Mutations in a minibinder against a soluble lytic murein transglycosylase-like protein

The binder covered a largely hydrophobic surface of a soluble lytic murein transglycosylase-like protein from Hyphomicrobiales, made up of one helix, its flanking loops and nearby aromatic side chains. All structures and effects on binding reported here came from computation, not experiment.

Target sequence: MRPALVLTLLLAAGSAHATTTGTPDVAPLCEPVEAGLVRKLVEEEATKQGVDAKLALAIVDQESANGARVNSDKNARGPMQLIPGTAAMYKVKDICDPAENIRGGVAFLKDLAAEFGGNIFLILSAYNAGPGRVYDAKGVPPISETVRYVATVANSYYGFDNSLKGGSRSGASRKKATAAQEPDASRTDASGQKWIGGSVLYVD

Starting binder, 69 residues: MTKEEKAREVLEKAKERYEEILKEEDEEIAEKAIIKLFADAFNKMPENGEEMQKILLQVIALFFDYFDR

The two are predicted to dock like this:
């Protein structure tokens, strides 16, 4: 049995509840960091710790725009958006110092990669929502923020050209919804896999 | 059917499902239902399903473009 399964990493859980107590536990505000420096530090730290550098770079881009946005409303700080509890867990002394913040973030990512067996979707879910929520859901949690995060970072990680960054609403035509319908939830696709009628994306 | 055609078909079904729920529920309930379907799809993704991963990720991205307008 895995005693590490009870490890409650506070990263994403803290993003959900740290500010509601009214207690002044708010982490100090950090200064933005140059993107080139952030990417360099992330790549170096991922290599040092034996973590997939491409994944770490995709995460830091989503978390802080490579250091441009380092203070969240949910008390996350620095290039890799650590909350104070996670920073303490990984012995980050100055959450605003880019090198320390990135070392802690990469260390957190390393532990998640080991815990979830390299499953990118679960690793990203746990980075965003906390591993506790991944265990509770027995997978990717049905949380809008988390599903968006997983899709965005995974697209970047795999290099798919999906327009998540510029996601313009005006590009979609609304008036065609009546023409392409008639879903047959009892049918399977050409390979015998079930269509997504009532359950949008059952694949296998 | 091409993979792009399959992704487009899946996207339209997701939009249709969302709009159907909206006829009887509010936006929060409709979104939650679609988010659950996306999460379920991630959880059922086979380890060697790289092409299905591409389709899923594309559909989700395009759906949120539609939803967020």
């Amino acid at each position: 049995m895995r005693p590490a399964l009870v490890l409650t990493l506070l990263l994403a859980a803290g993003s959900a509840h740290a500010t509601t107590t009214g207690t002044p536990d708010v982490a100090p505000l950090c200064e933005p960091v140059e993107a080139g420096l952030v990417r360099k530090l992330v790549e170096e730290e991922a290599t040092k710790q034996g973590v997939d550098a491409k994944l770490a770079l995709a995460i830091v881009d989503q978390e802080s725009a490579n250091g441009a946005r380092v203070n969240s409303d949910k008390n996350a700080r620095g290039p890799m958006q650590l909350i104070p509890g996670t920073a303490a867990m990984y012995k980050v002394k100055d959450i605003c110092d880019p090198a320390e913040n990135i070392r802690g973030g990469v260390a957190f990512l390393k532990d998640l990669a080991a815990e979830f067996g390299g499953n990118i979707f679960l690793i990203l879910s746990a980075y965003n929502a906390g591993p506790g929520r991944v265990y509770d859901a027995k997978g990717v949690p049905p949380i809008s923020e988390t599903v968006r995060y997983v899709a965005t970072v995974a697209n970047s990680y795999y290099g798919f050209d999906n327009s998540l960054k510029g996601g313009s609403r005006s590009g979609a035509s609304r008036k065609k919804a009546t023409a392409a319908q008639e879903p047959d939830a009892s049918r399977t696709d050409a390979s015998g896999q079930k269509w997504i009628g009532g359950s949008v994306l059952y694949v296998d | 059917m091409t993979k792009e055609e399959k992704a487009r078909e899946v996207l339209e079904k997701a939009k249709e499902r969302y709009e159907e729920i909206l006829k009887e529920e509010d936006e929060e309930i409709a979104e939650k239902a679609i988010i659950k379907l996306f999460a379920d799809a991630f959880n059922k993704m086979p380890e060697n399903g790289e092409e299905m991963q591409k389709i899923l990720l594309q559909v989700i991205a395009l759906f949120f473009d539609y939803f967020d307008r």

The binder's second and third helices lay against the target, roughly from V140 to L164 and at F121. Each step mutated the parent sequence, the best design up to that point, and was compared with it.

Step 1. I60->Y replaced a helix 3 residue that rested on target A151. Taken on its own, it appeared in the model to disfavor binding strongly. No reliable complex emerged, perhaps because a tyrosine ring could not fit so close to the target helix.

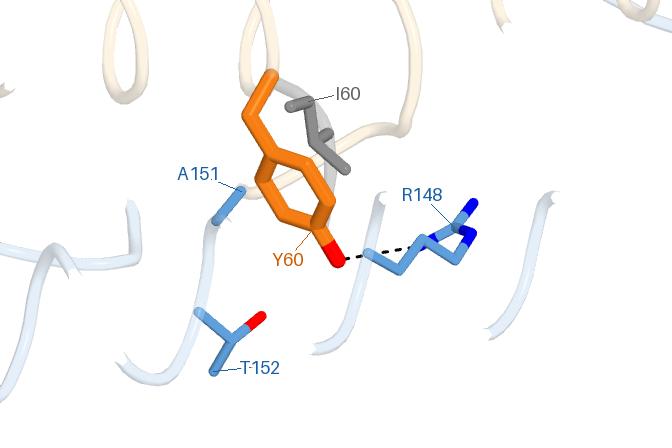
I60->Y near target R148, A151 and T152, with the old side chain gray, the new one orange and target residues blue. Only one of the repeated predictions is pictured each time, with dashes for its possible hydrogen bonds; a bond that most other predictions lack is treated as absent in the text.

Step 2. In E31->A/I34->L/A39->F/Y66->M, E31 had bonded to target S144 and R148, A39 had touched V140 and P142, and the others had no stable contact. The predicted call was greatly reduced binding. The binder could not be placed with confidence; lost polar bonds and crowding at position 39 were both plausible causes.

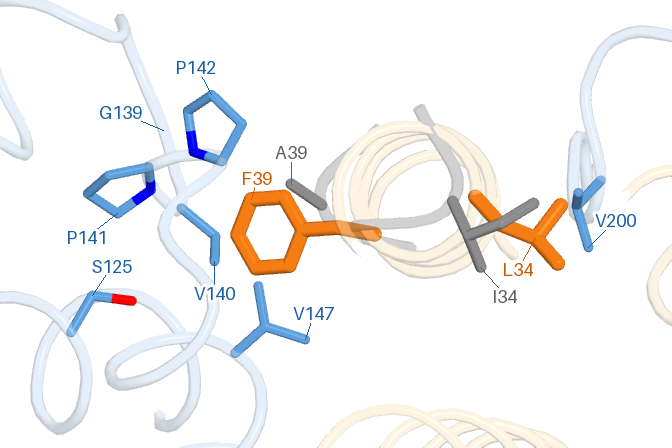
A39->F and I34->L, laid onto the parent's pose, near target V140, P142 and V147.

Step 3. E9->A/K36->E changed a noncontacting helix 1 residue and a helix 2 lysine lying against target P142. The variant was predicted to preserve affinity and was not retained. E36 still met P142, suggesting that this contact depended little on charge.

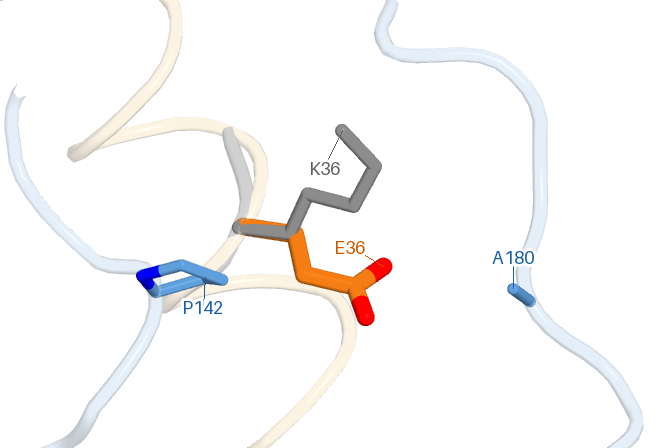
K36->E near target P142 and A180, with the old binder laid onto the new pose.

Step 4. F64->Y added a hydroxyl to a helix 3 ring that lay on target V147 and R148. Judged against the parent sequence, the modelled hold was looser. The binder shifted, Y64 found no stable partner, and binder L57 and A61 lost contacts. The site may have lacked room for the hydroxyl.

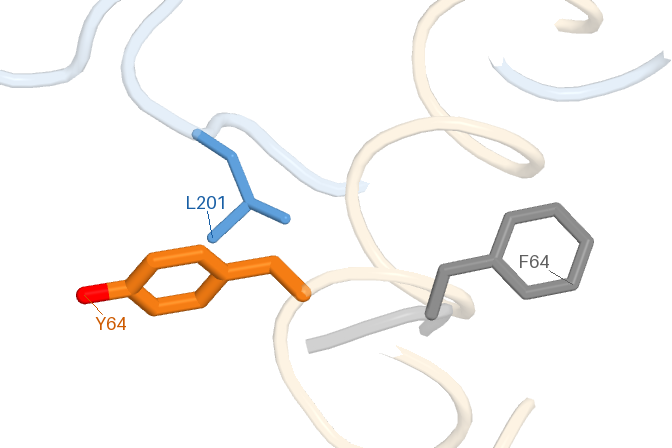
F64->Y with target L201, the old binder laid onto the new pose.

Step 5. K54->E reversed the charge of a helix 3 residue touching target F160. It was predicted to make a tighter binder, and the variant became the parent sequence. E54 kept the F160 contact, and in the shifted pose binder Q53 hydrogen-bonded to target Y158. No salt bridge appeared, so the benefit may have been indirect.

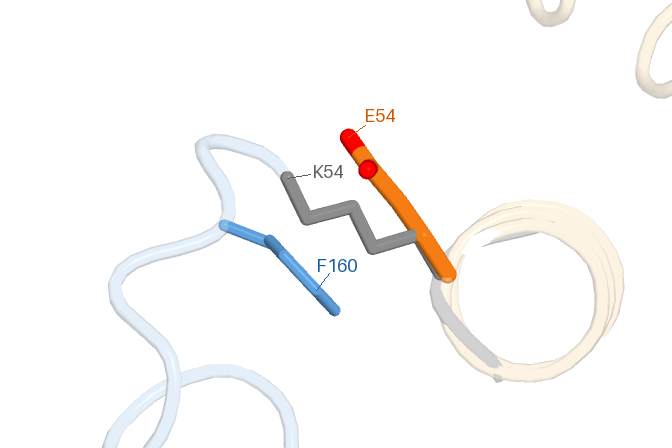
K54->E beside target F160, with the old binder laid onto the new pose.

Step 6. A39->G removed the helix 2 methyl group that met target V140 and P142. With this mutation, binding was expected to be poorer. G39 only grazed V140 and V147, and binder N43 lost its packing on V140. The methyl probably filled a small space, and glycine may also have destabilized the helix.

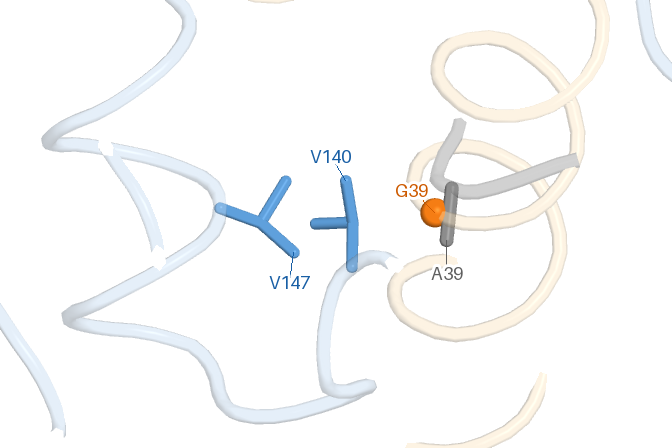
A39->G near target V140 and V147, with the old binder laid onto the new pose.

Step 7. In K13->L/N43->Q/M45->Y/F64->W, K13 had no stable contact, N43 had touched target G139 and hydrogen-bonded to the V140 backbone, M45 had met F121, and F64 had met R148 and L164. Together, the mutations appeared in the model to disfavor binding strongly. No dependable pose was found. Enlarging three interface residues may have crowded the site, but none could be blamed individually.

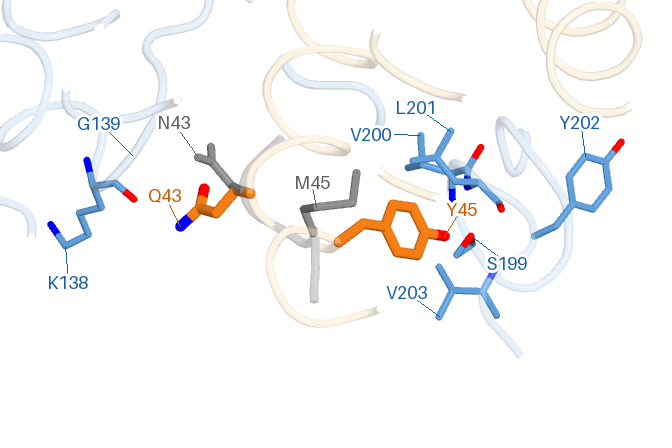
N43->Q and M45->Y, laid onto the parent's pose, near target K138, G139 and Y202.

Step 8. L57->A/F64->W altered two helix 3 residues: L57 had spanned target A151, A154, Y158 and F160, while F64 lay on R148 and L164. The prediction was much weaker binding. W64 kept both partners, but A57 merely brushed A154 and N155, and binder E31 and M45 lost contacts. A cavity at position 57 was a likely cause, although the bulkier tryptophan could have contributed.

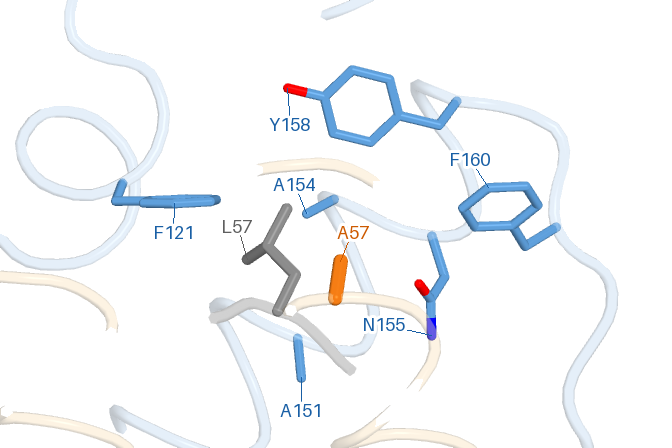
L57->A among target F121, A151, A154, N155, Y158 and F160.

Step 9. K32->E/F42->M/Q53->E/E54->K changed noncontacting K32, F42 in a pocket of target F121, V140, V150 and A151, Q53 against F121 and Y158, and E54 against F160. The variant was predicted to lower affinity. M42 reached the same partners, and E53 kept its hydrogen bond to Y158 but no longer packed against it. Undoing step 5 may have accounted for part of the loss.

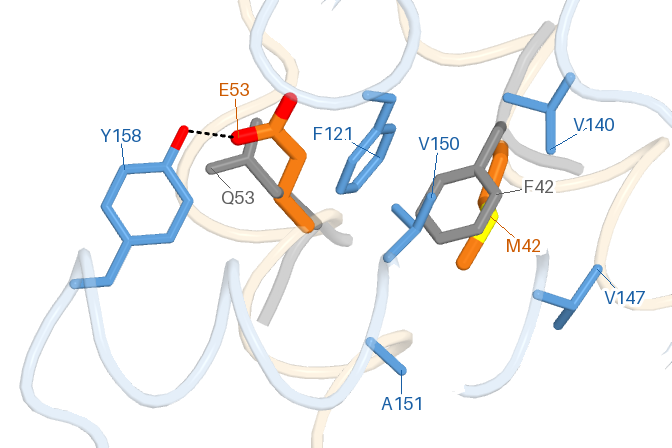
F42->M and Q53->E near target F121, V140, V150, A151 and Y158.

Step 10. N43->I/E54->R replaced the helix 2 asparagine bonded to the target V140 backbone and the glutamate on F160. Against the parent sequence, the computed hold was far looser. No credible complex formed. Isoleucine could not supply that hydrogen bond, and arginine restored a positive charge at position 54; either may have mattered.

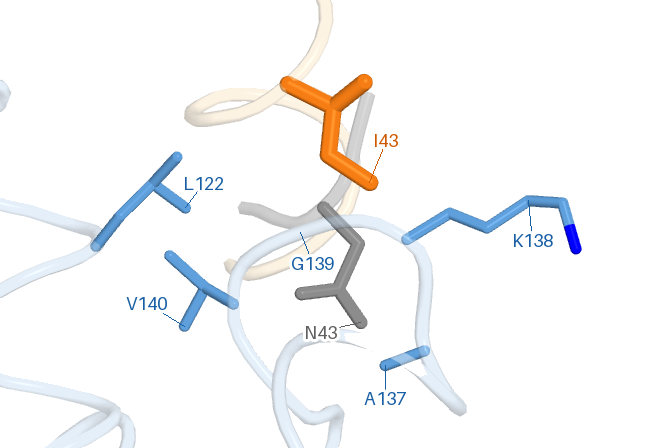
N43->I near target L122, A137, K138, G139 and V140.

Step 11. V10->I enlarged a helix 1 residue that touched target W195. The binder was predicted to be neither tighter nor looser, and the parent sequence stood. I10 had no stable contact. Gains at binder F42, Q58 and L62 perhaps offset losses at N43 and Q53.

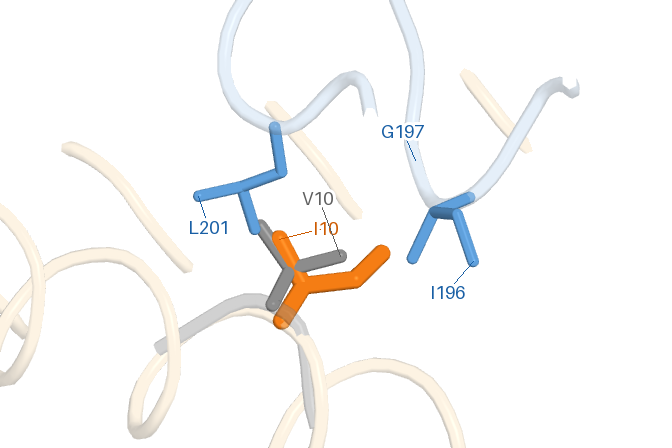
V10->I near target I196, G197 and L201, with the old binder laid onto the new pose.

Step 12. F64->I removed the ring lying on target R148 and L164. Binding was expected to be much poorer. I64 touched V147 and R148, but the binder shifted and its Q53 lost the hydrogen bond to Y158. A branched side chain probably could not replace a flat ring against the arginine.

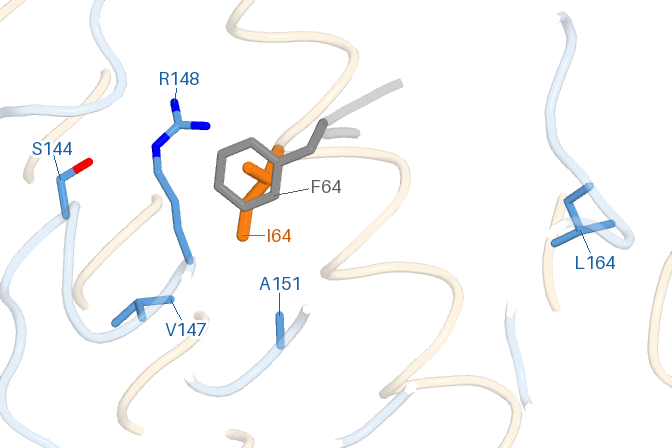
F64->I near target S144, V147, R148, A151 and L164.

Step 13. K36->M/L57->I changed the lysine on target P142 and the leucine spanning A151 to F160. As a pair, they appeared in the model to disfavor binding strongly. M36 scarcely reached P142, and I57 gained F121 but lost A151 and the backbone hydrogen bond to N155. Because position 36 had tolerated glutamate, branching at position 57 was the likelier, though unproven, cause.

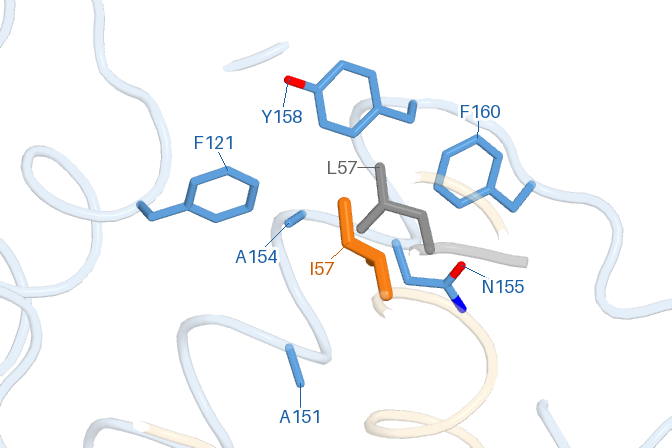
L57->I among target F121, A151, A154, N155, Y158 and F160.

Step 14. Q58->H replaced a helix 3 residue resting on target N162. The predicted call was reduced binding. H58 kept the contact and added a hydrogen bond to N162, so the contacts did not explain the loss.

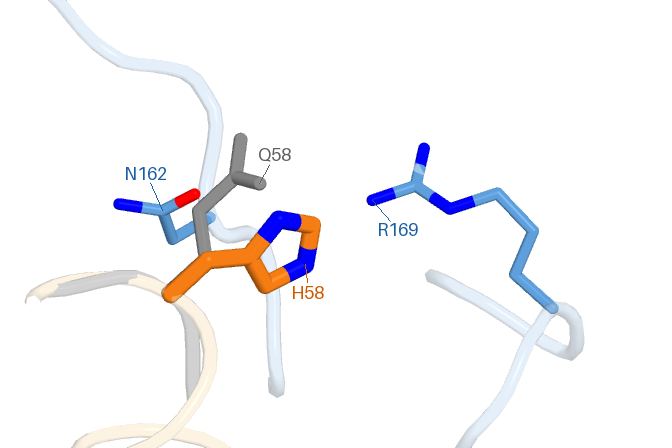
Q58->H near target N162 and R169, with the old binder laid onto the new pose.

Step 15. In K36->E/E50->L/Q53->M/A61->L, K36 had touched target P142, E50 had no stable partner, Q53 had met F121 and Y158, and A61 had met L164. The variant was predicted to enhance affinity and became the parent sequence. E36 stayed on P142, L50 reached Y158, M53 covered F121, Y158 and F160, and L61 lay on A151, T152 and N155. Broader hydrophobic contact along helix 3 probably outweighed the lost hydrogen bonds to Y158 and N155, though no mutation was isolated.

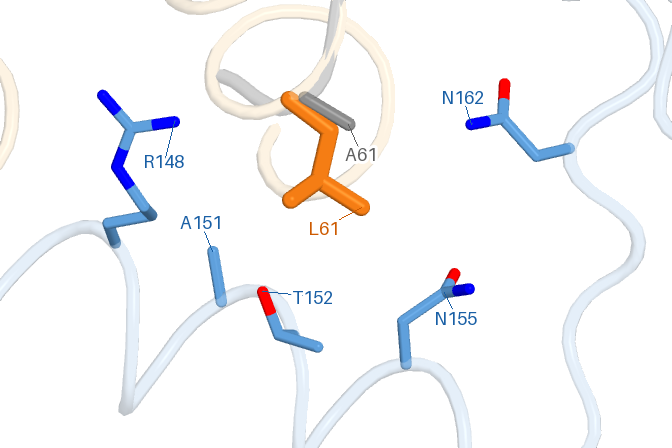
A61->L near target A151, T152 and N155, with the old binder laid onto the new pose.

Step 16. V10->I/E47->L changed V10, which now touched target V200 and L201, and a noncontacting glutamate in the loop before helix 3. Judged against the parent sequence, the modelled hold was firmer, and both mutations were carried forward. L47 settled on N119 and F121, while I10 only grazed W195. Since V10->I had been neutral in an earlier parent, the leucine was the more probable source of the gain.

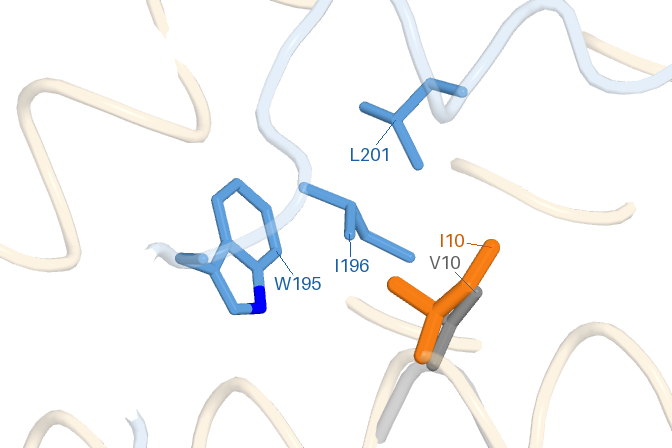
V10->I near target W195, I196 and L201, with the old binder laid onto the new pose.

Step 17. In E16->N/E31->T/F38->W/A39->Y, E16 had no stable contact, E31 had hydrogen-bonded to target S144, F38 had met V147, and A39 had met V140 and P142. The set was predicted to make a much looser binder. The pose changed, with T31 on P142, W38 nearly off V147, and Y39 on G198 and Y202. The larger rings may have pushed helix 2 from its site.

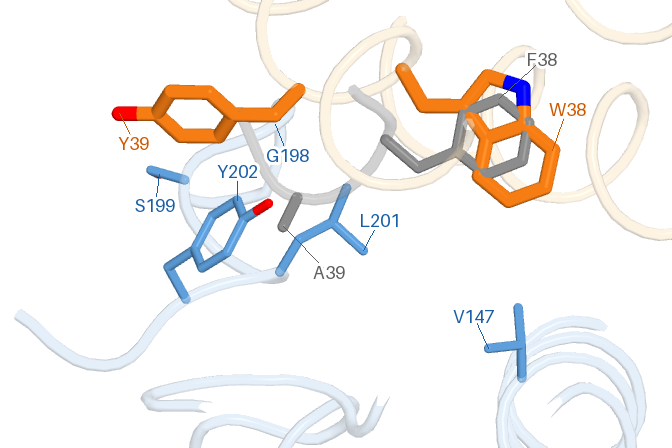
A39->Y and F38->W near target V147, G198 and Y202, with the old binder laid onto the new pose.

The best design came from step 16 and carried V10->I/K36->E/E47->L/E50->L/Q53->M/K54->E/A61->L. Its interface was modelled with confidence, and it was predicted to bind far better than the starting design.

Final sequence: MTKEEKAREILEKAKERYEEILKEEDEEIAEKAIIELFADAFNKMPLNGLEMMEILLQVILLFFDYFDR

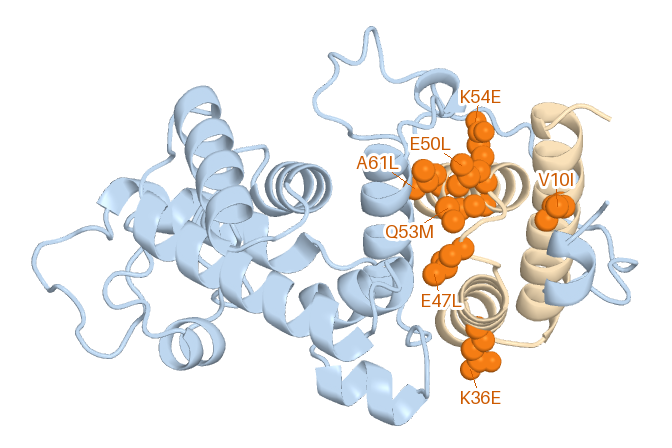
The final complex, with the target pale blue, the binder pale orange and side chains differing from the start as orange spheres.

The predictions favored a closely fitted hydrophobic core: binder F42 in the pocket beside target F121, I35 and F38 on V147, a small alanine at 39, L57 and I60 on A151, and F64 against R148. They also favored extending it with flexible nonpolar side chains at 47, 50 and 53, over target F121, Y158 and F160, and leucine at 61, although these were tested only in combinations. At the edges, glutamate was preferred to lysine at 54 and glutamine to histidine at 58. The best design kept polar bonds from binder E31, N43 and D68 to target S144, the V140 backbone and R148, respectively. The predictions argued against glycine at 39, tyrosine at 60, and tyrosine or isoleucine at 64. Less directly, they disfavored large rings at 39, shortening or branching at 57, and replacing N43.